The problem at this site is to cover a largely helical surface where aromatic and aliphatic side chains lie among many charged ones. A binder has to bury the nonpolar patches without stranding the charges beside them. The target is a DUF309 domain-containing protein from the Cyanobacteriota/Melainabacteria group, possibly a single domain of it.

Target sequence: MNEKERMEEFLTGVGQFNRREFFECHETLEHLWTNDRSPERELIQGIIQIAVGYYHYLRSNRVGALKLLTRGLARVKKFQDKTMRLNIRQFALDVESNIHSIETSQVDTFPPITIPIIEVLQD

The starting design is a 67-residue minibinder that meets the target with its second and third helices.

Starting sequence: MTREEVEAFEEEVREELYGAKSLTRAFRILDQGIDRVRRGASKEDVRRFQSVLVDVFLEVEDELFSR

Here is the predicted structure of the unmutated complex.
Amino acid sequence: MNEKERMEEFLTGVGQFNRREFFECHETLEHLWTNDRSPERELIQGIIQIAVGYYHYLRSNRVGALKLLTRGLARVKKFQDKTMRLNIRQFALDVESNIHSIETSQVDTFPPITIPIIEVLQD
Amino acid sequence: MTREEVEAFEEEVREELYGAKSLTRAFRILDQGIDRVRRGASKEDVRRFQSVLVDVFLEVEDELFSR
């Protein structure tokens, strides 16, 4: 897979995330992640974990959501802004805010959260 | 579902998760398992099922990522 094809597949997965197609997002990014040996492989895994975390949150799995979002956030935070053309800092802040809201809520409650958009930076 | 039925199903899903060869398969196993118990089990049994099997899912993911 050349770099152009790699980036196109990555942005397809990001687009799926932004449309809240989290199952599809994880499938697309898992395919890319399986074949990727670059340092960005860990960023891809972090996004997968966050997508699966939000999938579980929307299906009333608070424990699963917290575990996955927290793990994914930790991976994403290792990467500098503009890595793979993403506004990583803002995405990490948004996920962190969601984790905080969920963590401070009562057991068996689902506070309203705004699931973030992963902003793709323009050329 | 009775508690005994949920516990038997939990063991079945645990075995399936440990056998998964891709994250996509593991995700599907977990998702379908949760759907089934949610349709028939008490809220308490569903919460326990989710907690236990998400931990198994995370173990499987760690293994798959390390390859």

All structures here are computed models, so every effect on binding is a prediction rather than a measurement. Each mutant carries one change to the binder and is compared with the working design, the best one up to that point.

R38Q, in helix 2, is expected to help. The original arginine hydrogen-bonds to the backbone of target Arg59, and glutamine keeps that bond, while binder Val54 and Asp55 gain packing against target Leu68 and Lys67. A neutral amide may suit the spot because it donates the bond without bringing a positive charge near the target's arginine. The change enters the working design.

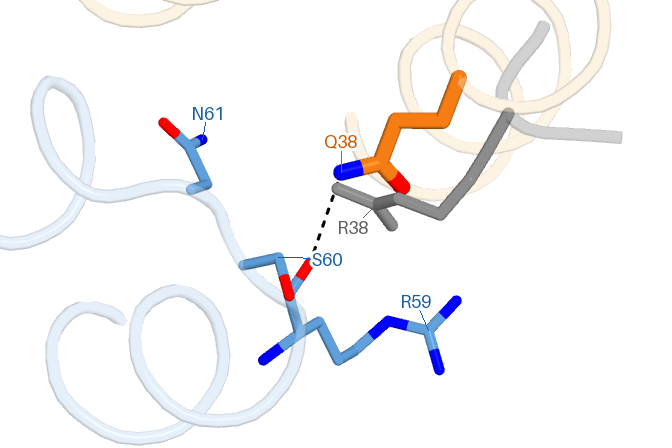
R38Q near target Arg59, Ser60 and Asn61, with the old side chain gray, the new one orange and target residues blue. Each close-up shows one of several predicted models, with close polar atoms joined by dashes; the text goes by what most predictions agree on, which may be fewer bonds.

L23D, at the start of helix 2, is expected to hurt. Leucine packs against target His26 and Glu30. Aspartate retains those contacts and adds a hydrogen bond to His26, but it sets a negative charge beside Glu30, and the repulsion probably outweighs the new bond. Elsewhere, among other small shifts, binder Phe57 loses touch with target Val52. Leucine stays.

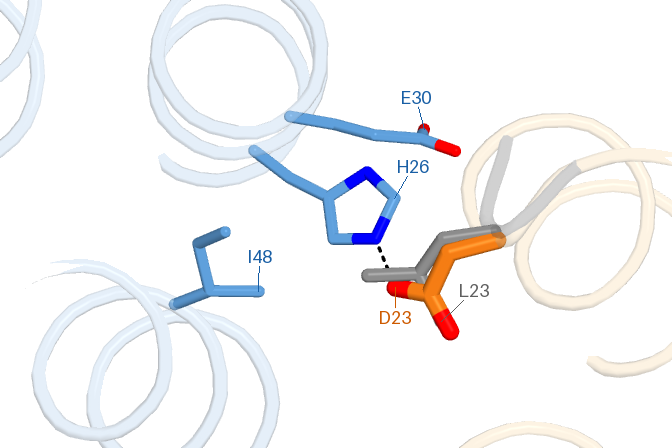
L23D with target His26, Glu30 and Ile48.

Near the end of helix 3, F65L is expected to hurt. The phenylalanine ring lies against target Trp33, Arg41, Glu42 and Gln45, while its backbone hydrogen-bonds to Arg41. Leucine holds on to Trp33 and Arg41 but gives up the other packing, and binder Phe57 again leaves target Val52. The smaller side chain seems unable to cover this broad patch.

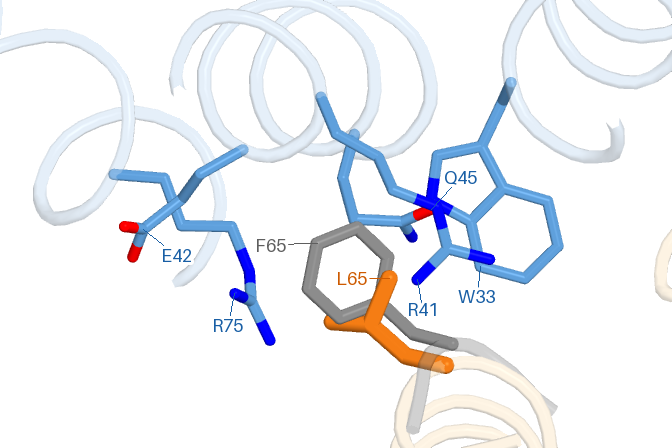
F65L among target Trp33, Arg41, Glu42, Gln45 and Arg75.

The mutant L23I is expected to hurt binding. Isoleucine preserves the backbone hydrogen bond and packing with target Glu30, but trades contact with His26 for Trp33. Since it is about as large and nonpolar as leucine, shape is the likely issue: branching next to the backbone moves its bulk and suits a helix less well.

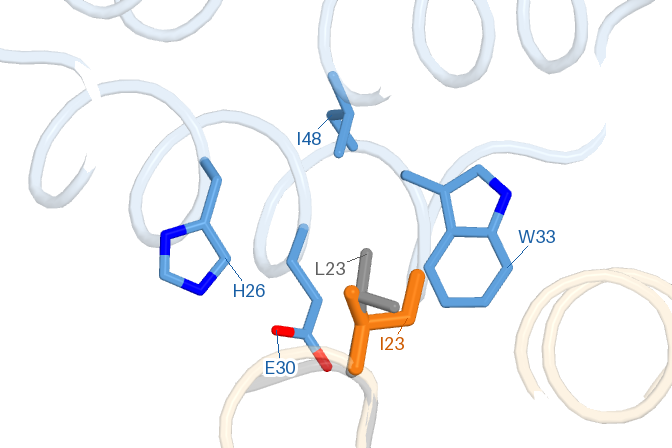
L23I beside target His26, Glu30, Trp33 and Ile48.

With F65I, the change is expected to hurt considerably. Isoleucine reaches only target Trp33 and Gln45, losing Glu42 and both the packing and the backbone hydrogen bond with Arg41. Binder Phe57 also separates from target Val52. Leucine kept Arg41 and fared less badly, which suggests that this contact is worth protecting.

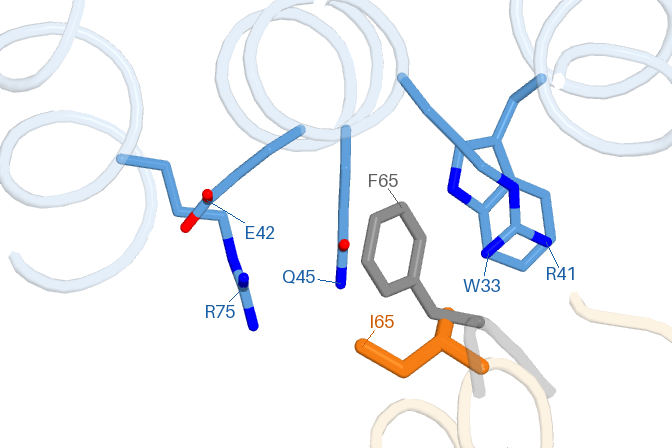
F65I with target Trp33, Arg41, Glu42, Gln45 and Arg75.

F65Y is expected to hurt. Tyrosine reproduces the contacts of phenylalanine, and its hydroxyl finds no hydrogen-bond partner on the target, so it may lose solvation for no return. The contact between binder Phe57 and target Val52 disappears here too, though it goes in such different mutants that it is a weak explanation for any one. Phenylalanine remains.

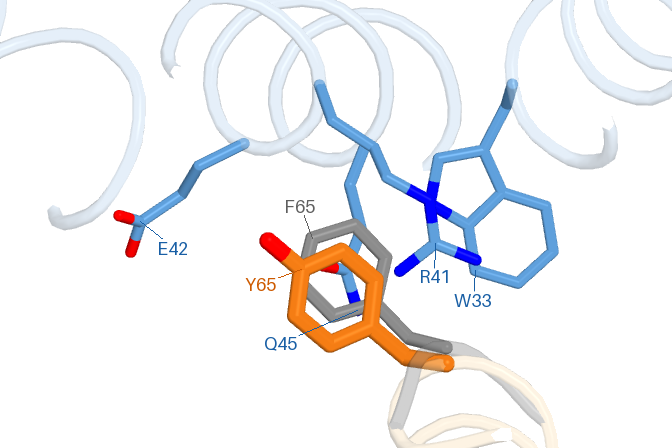
F65Y against target Trp33, Arg41, Glu42 and Gln45.

In helix 3, R47K is expected to hurt. Arginine forms a salt bridge with target Asp108 and packs against both that residue and Val107 in the same loop. Lysine keeps the salt bridge alone. Charge is apparently only part of the job, with the broad guanidinium group supplying surface that a small amine cannot.

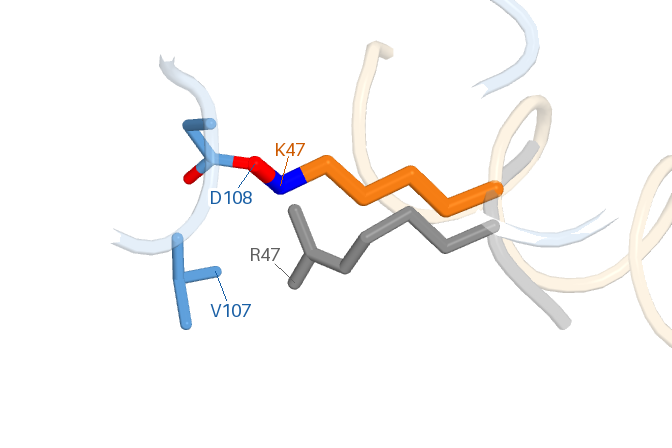
R47K next to target Val107 and Asp108.

The helix 2 change F27Y is expected to hurt. Either ring sits among target Phe23, His26, Val52 and Tyr55, but with tyrosine, binder Val54 and Phe57 lose their packing on target Leu68 and Val52, respectively. An unpaired hydroxyl in this mostly nonpolar pocket may disturb how the neighboring helix settles.

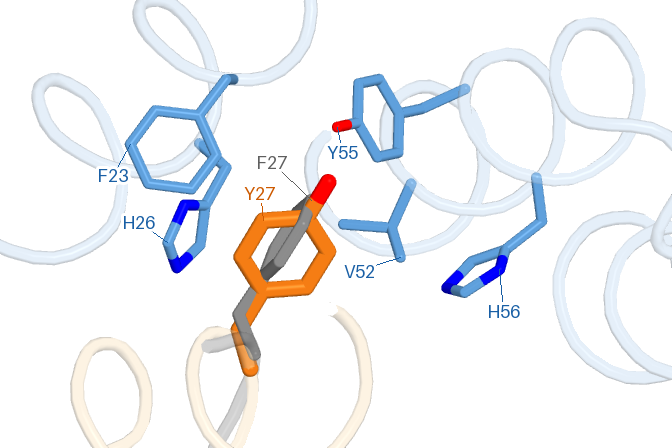
F27Y among target Phe23, His26, Val52, Tyr55 and His56.

One position along, R28M is expected to help. Arginine packs on target Phe23 and forms a salt bridge with target Glu27. Methionine gives up the bridge and keeps the packing, and binder Thr24 gains packing against target His26. A flexible nonpolar chain plausibly makes a better neighbor for the ring, and salt bridges near solvent are often worth little. Met28 joins Gln38 in the working design.

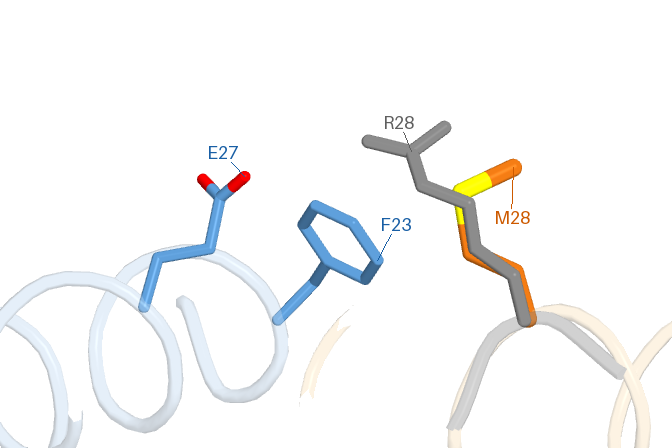
R28M with target Phe23 and Glu27.

D35Q, also in helix 2, is expected to help. The aspartate's salt bridge with target Arg59 becomes a hydrogen bond from glutamine. Binder Asp31 already pairs with that arginine, so a second acid one helical turn away may add little while crowding like charges together. Gln35 is carried forward.

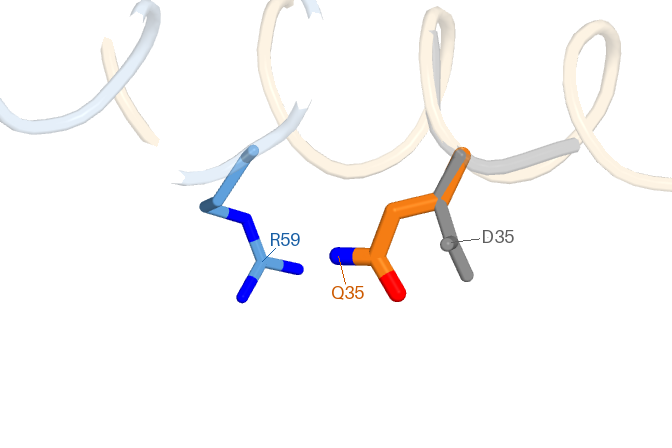
D35Q beside target Arg59.

Toward the end of helix 3, L64I is expected to hurt. Leucine only grazes target Trp33 and Arg41, whereas isoleucine packs on Trp33. However, binder Leu23, which rests on that tryptophan in the current working design, loses the contact, and binder Ser51 loses its hydrogen bonds to target Lys67. The local gain seems to come at the expense of the wider fit.

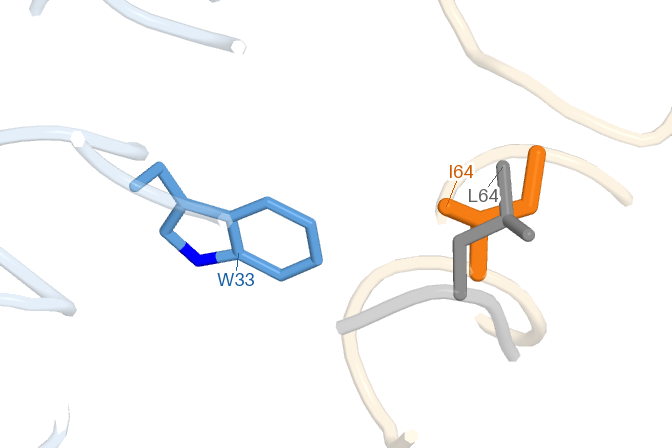
L64I next to target Trp33.

F27L is expected to hurt substantially. Leucine still touches target Phe23, His26, Val52 and Tyr55, and even adds His56, while binder Leu23 loses target Trp33. These contacts alone do not explain so large an effect. A flat ring probably fills this aromatic pocket more closely than leucine can, and the tyrosine result suggests that the ring should be nonpolar.

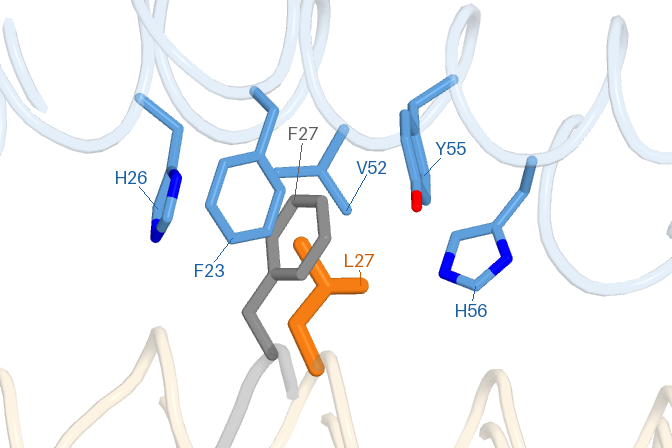
F27L among target Phe23, His26, Val52, Tyr55 and His56.

For L58D, in helix 3, the expectation is that it hurts badly. Leucine packs against target Leu68 and Arg71. Aspartate gains a salt bridge with Arg71 but abandons Leu68. Farther off, binder Leu23, Thr24 and Gln38 lose contacts with target Trp33, His26 and Ser60, respectively, although binder Gln35 gains packing on target Arg59. The ion pair appears a poor exchange for hydrophobic burial.

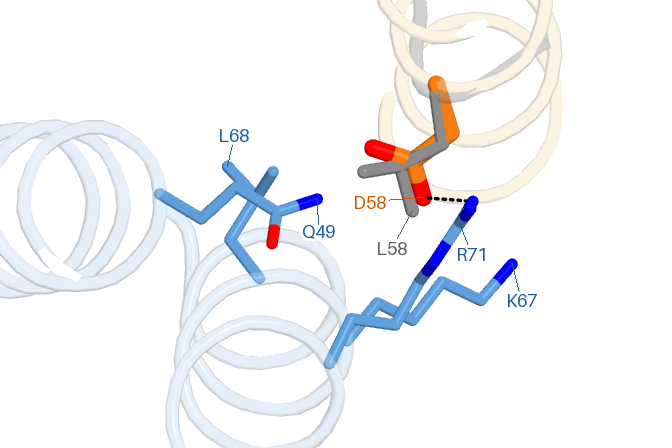
L58D with target Gln49, Lys67, Leu68 and Arg71.

S51Q, earlier in the same helix, is expected to hurt a great deal. In the working design, serine packs on target Val63 and hydrogen-bonds to Lys67 through both side chain and backbone. Glutamine keeps only Val63, and binder Val54 and Asp55 lose their packing on target Leu68 and Lys67. The longer side chain may hold the helices apart where serine lets them close.

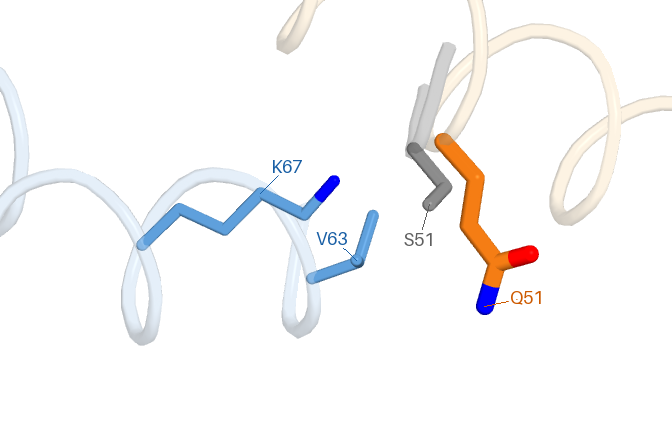
S51Q beside target Val63 and Lys67.

In the loop before helix 2, S22T is expected to make no real difference. Serine and threonine both just brush target Glu30, so the extra methyl group seems to have little to gain or disturb. The working design keeps serine.

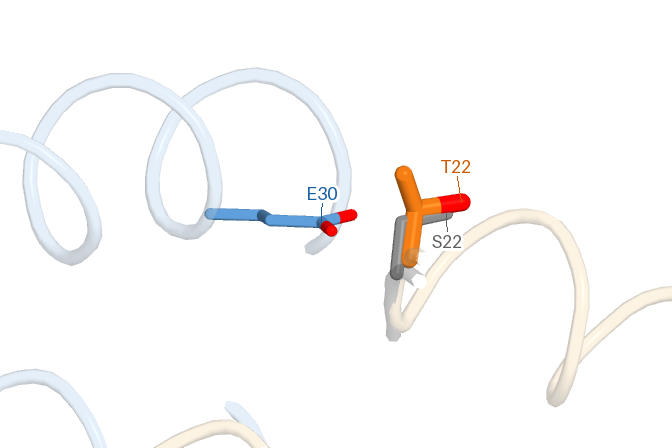
S22T near target Glu30.

F9Y, in helix 1, is expected to hurt. Neither residue makes a lasting contact with the target, so the interface offers no explanation. The hydroxyl might upset packing within the binder itself.

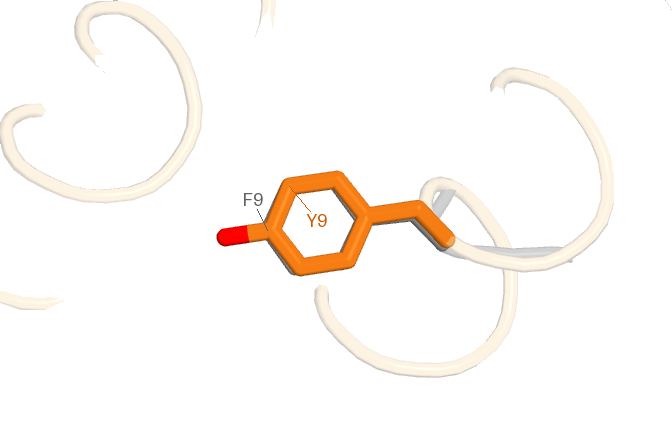
F9Y, with no target residue close enough to be drawn.

The mutant I34V, in helix 2, is expected to hurt severely. Isoleucine makes only glancing contact with target His56 and Asn61, and valine only with Asn61. So small a difference hardly accounts for the result. The missing carbon may leave a gap at the edge of the interface or weaken the support between the binder's helices.

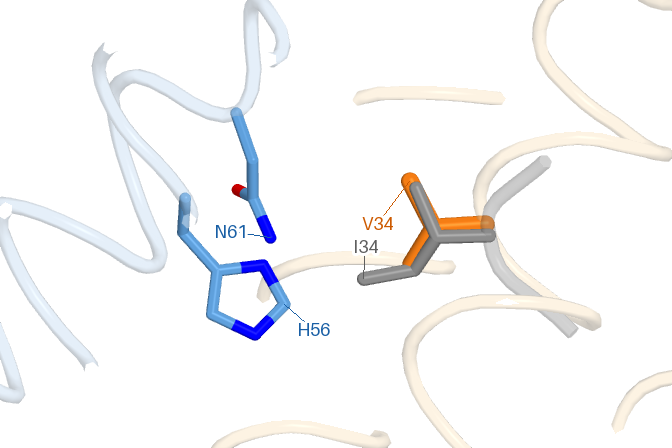
I34V near target His56 and Asn61.

M28W is expected to hurt. Tryptophan packs on target Phe23 just as methionine does, and binder Thr24 gains contact with target Glu27, so no lost contact marks the cause. The rigid indole may fit less comfortably than a chain that can mold itself to the ring. Methionine is retained.

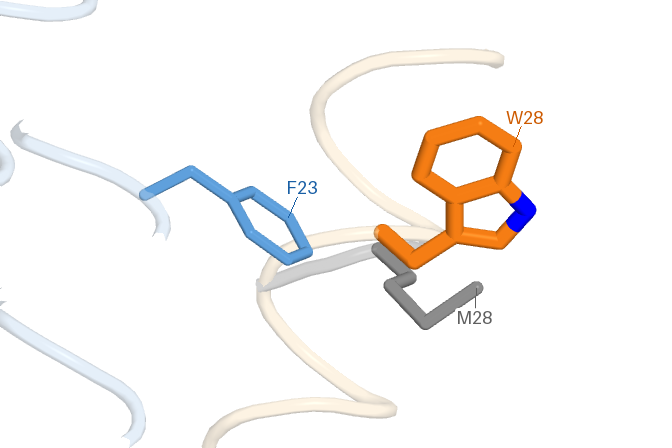
M28W against target Phe23.

In helix 3, Q50R is expected to hurt markedly. Like glutamine, arginine hydrogen-bonds to the backbone of target Ser60 and packs on Asn61. Its neighbors suffer, however: binder Gln38 loses its bonds to the backbone of target Arg59 and Ser60, and binder Arg47 comes off target Val107. A longer, charged side chain probably crowds this network and sits poorly among the nearby arginines.

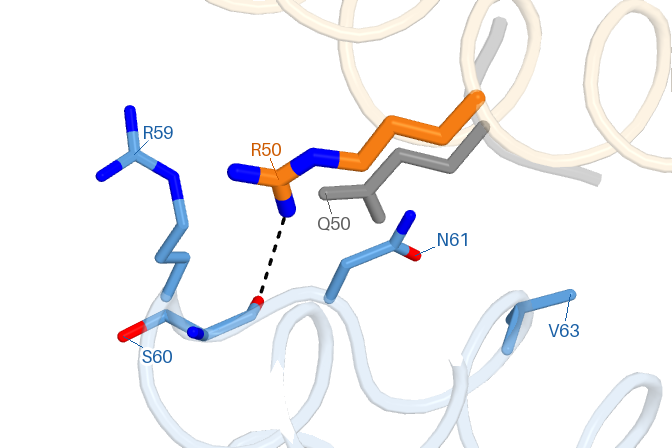
Q50R with target Arg59, Ser60, Asn61 and Val63.

The best design overall combines R38Q, R28M and D35Q. It is predicted to bind much better than the starting design, and its interface is modeled with confidence.

Final sequence: MTREEVEAFEEEVREELYGAKSLTRAFMILDQGIQRVQRGASKEDVRRFQSVLVDVFLEVEDELFSR

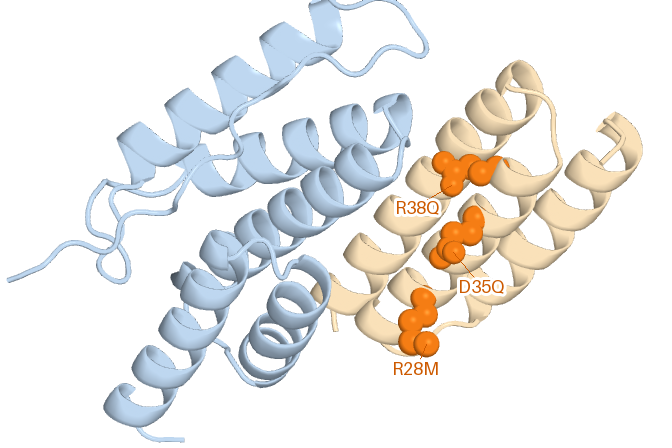
The whole final complex, with the target pale blue, the binder pale orange and the side chains that differ from the start as orange spheres.

Against this target, the predictions favor well-fitted nonpolar anchors. Binder position 27 wants phenylalanine for the pocket of target Phe23, His26, Val52 and Tyr55, and position 65 wants it for the patch around target Trp33 and Arg41. Neither tyrosine nor the aliphatic residues tried can stand in. Leucine is preferred at binder position 58, over target Leu68, and at 23, beside target Glu30, while methionine suits position 28 against target Phe23.

Around target Arg59, Ser60 and Asn61, the models favor neutral amides, with glutamine at binder positions 35, 38 and 50. They also prefer a small serine at 51 for target Lys67, and arginine at 47 for target Val107 and Asp108. Binder Asp31, Asp55 and Asp62 keep salt bridges to target Arg59, Lys67 and Arg71, respectively, but were never varied, so their worth is untested.

The predictions argue against putting an acid next to target Glu30, trading hydrophobic packing for an ion pair, or adding bulk at binder positions 28, 50 and 51. They also favor leaving binder Phe9, Ile34 and Leu64 in place: these touch the target little or not at all, yet even conservative changes to them are expected to hurt.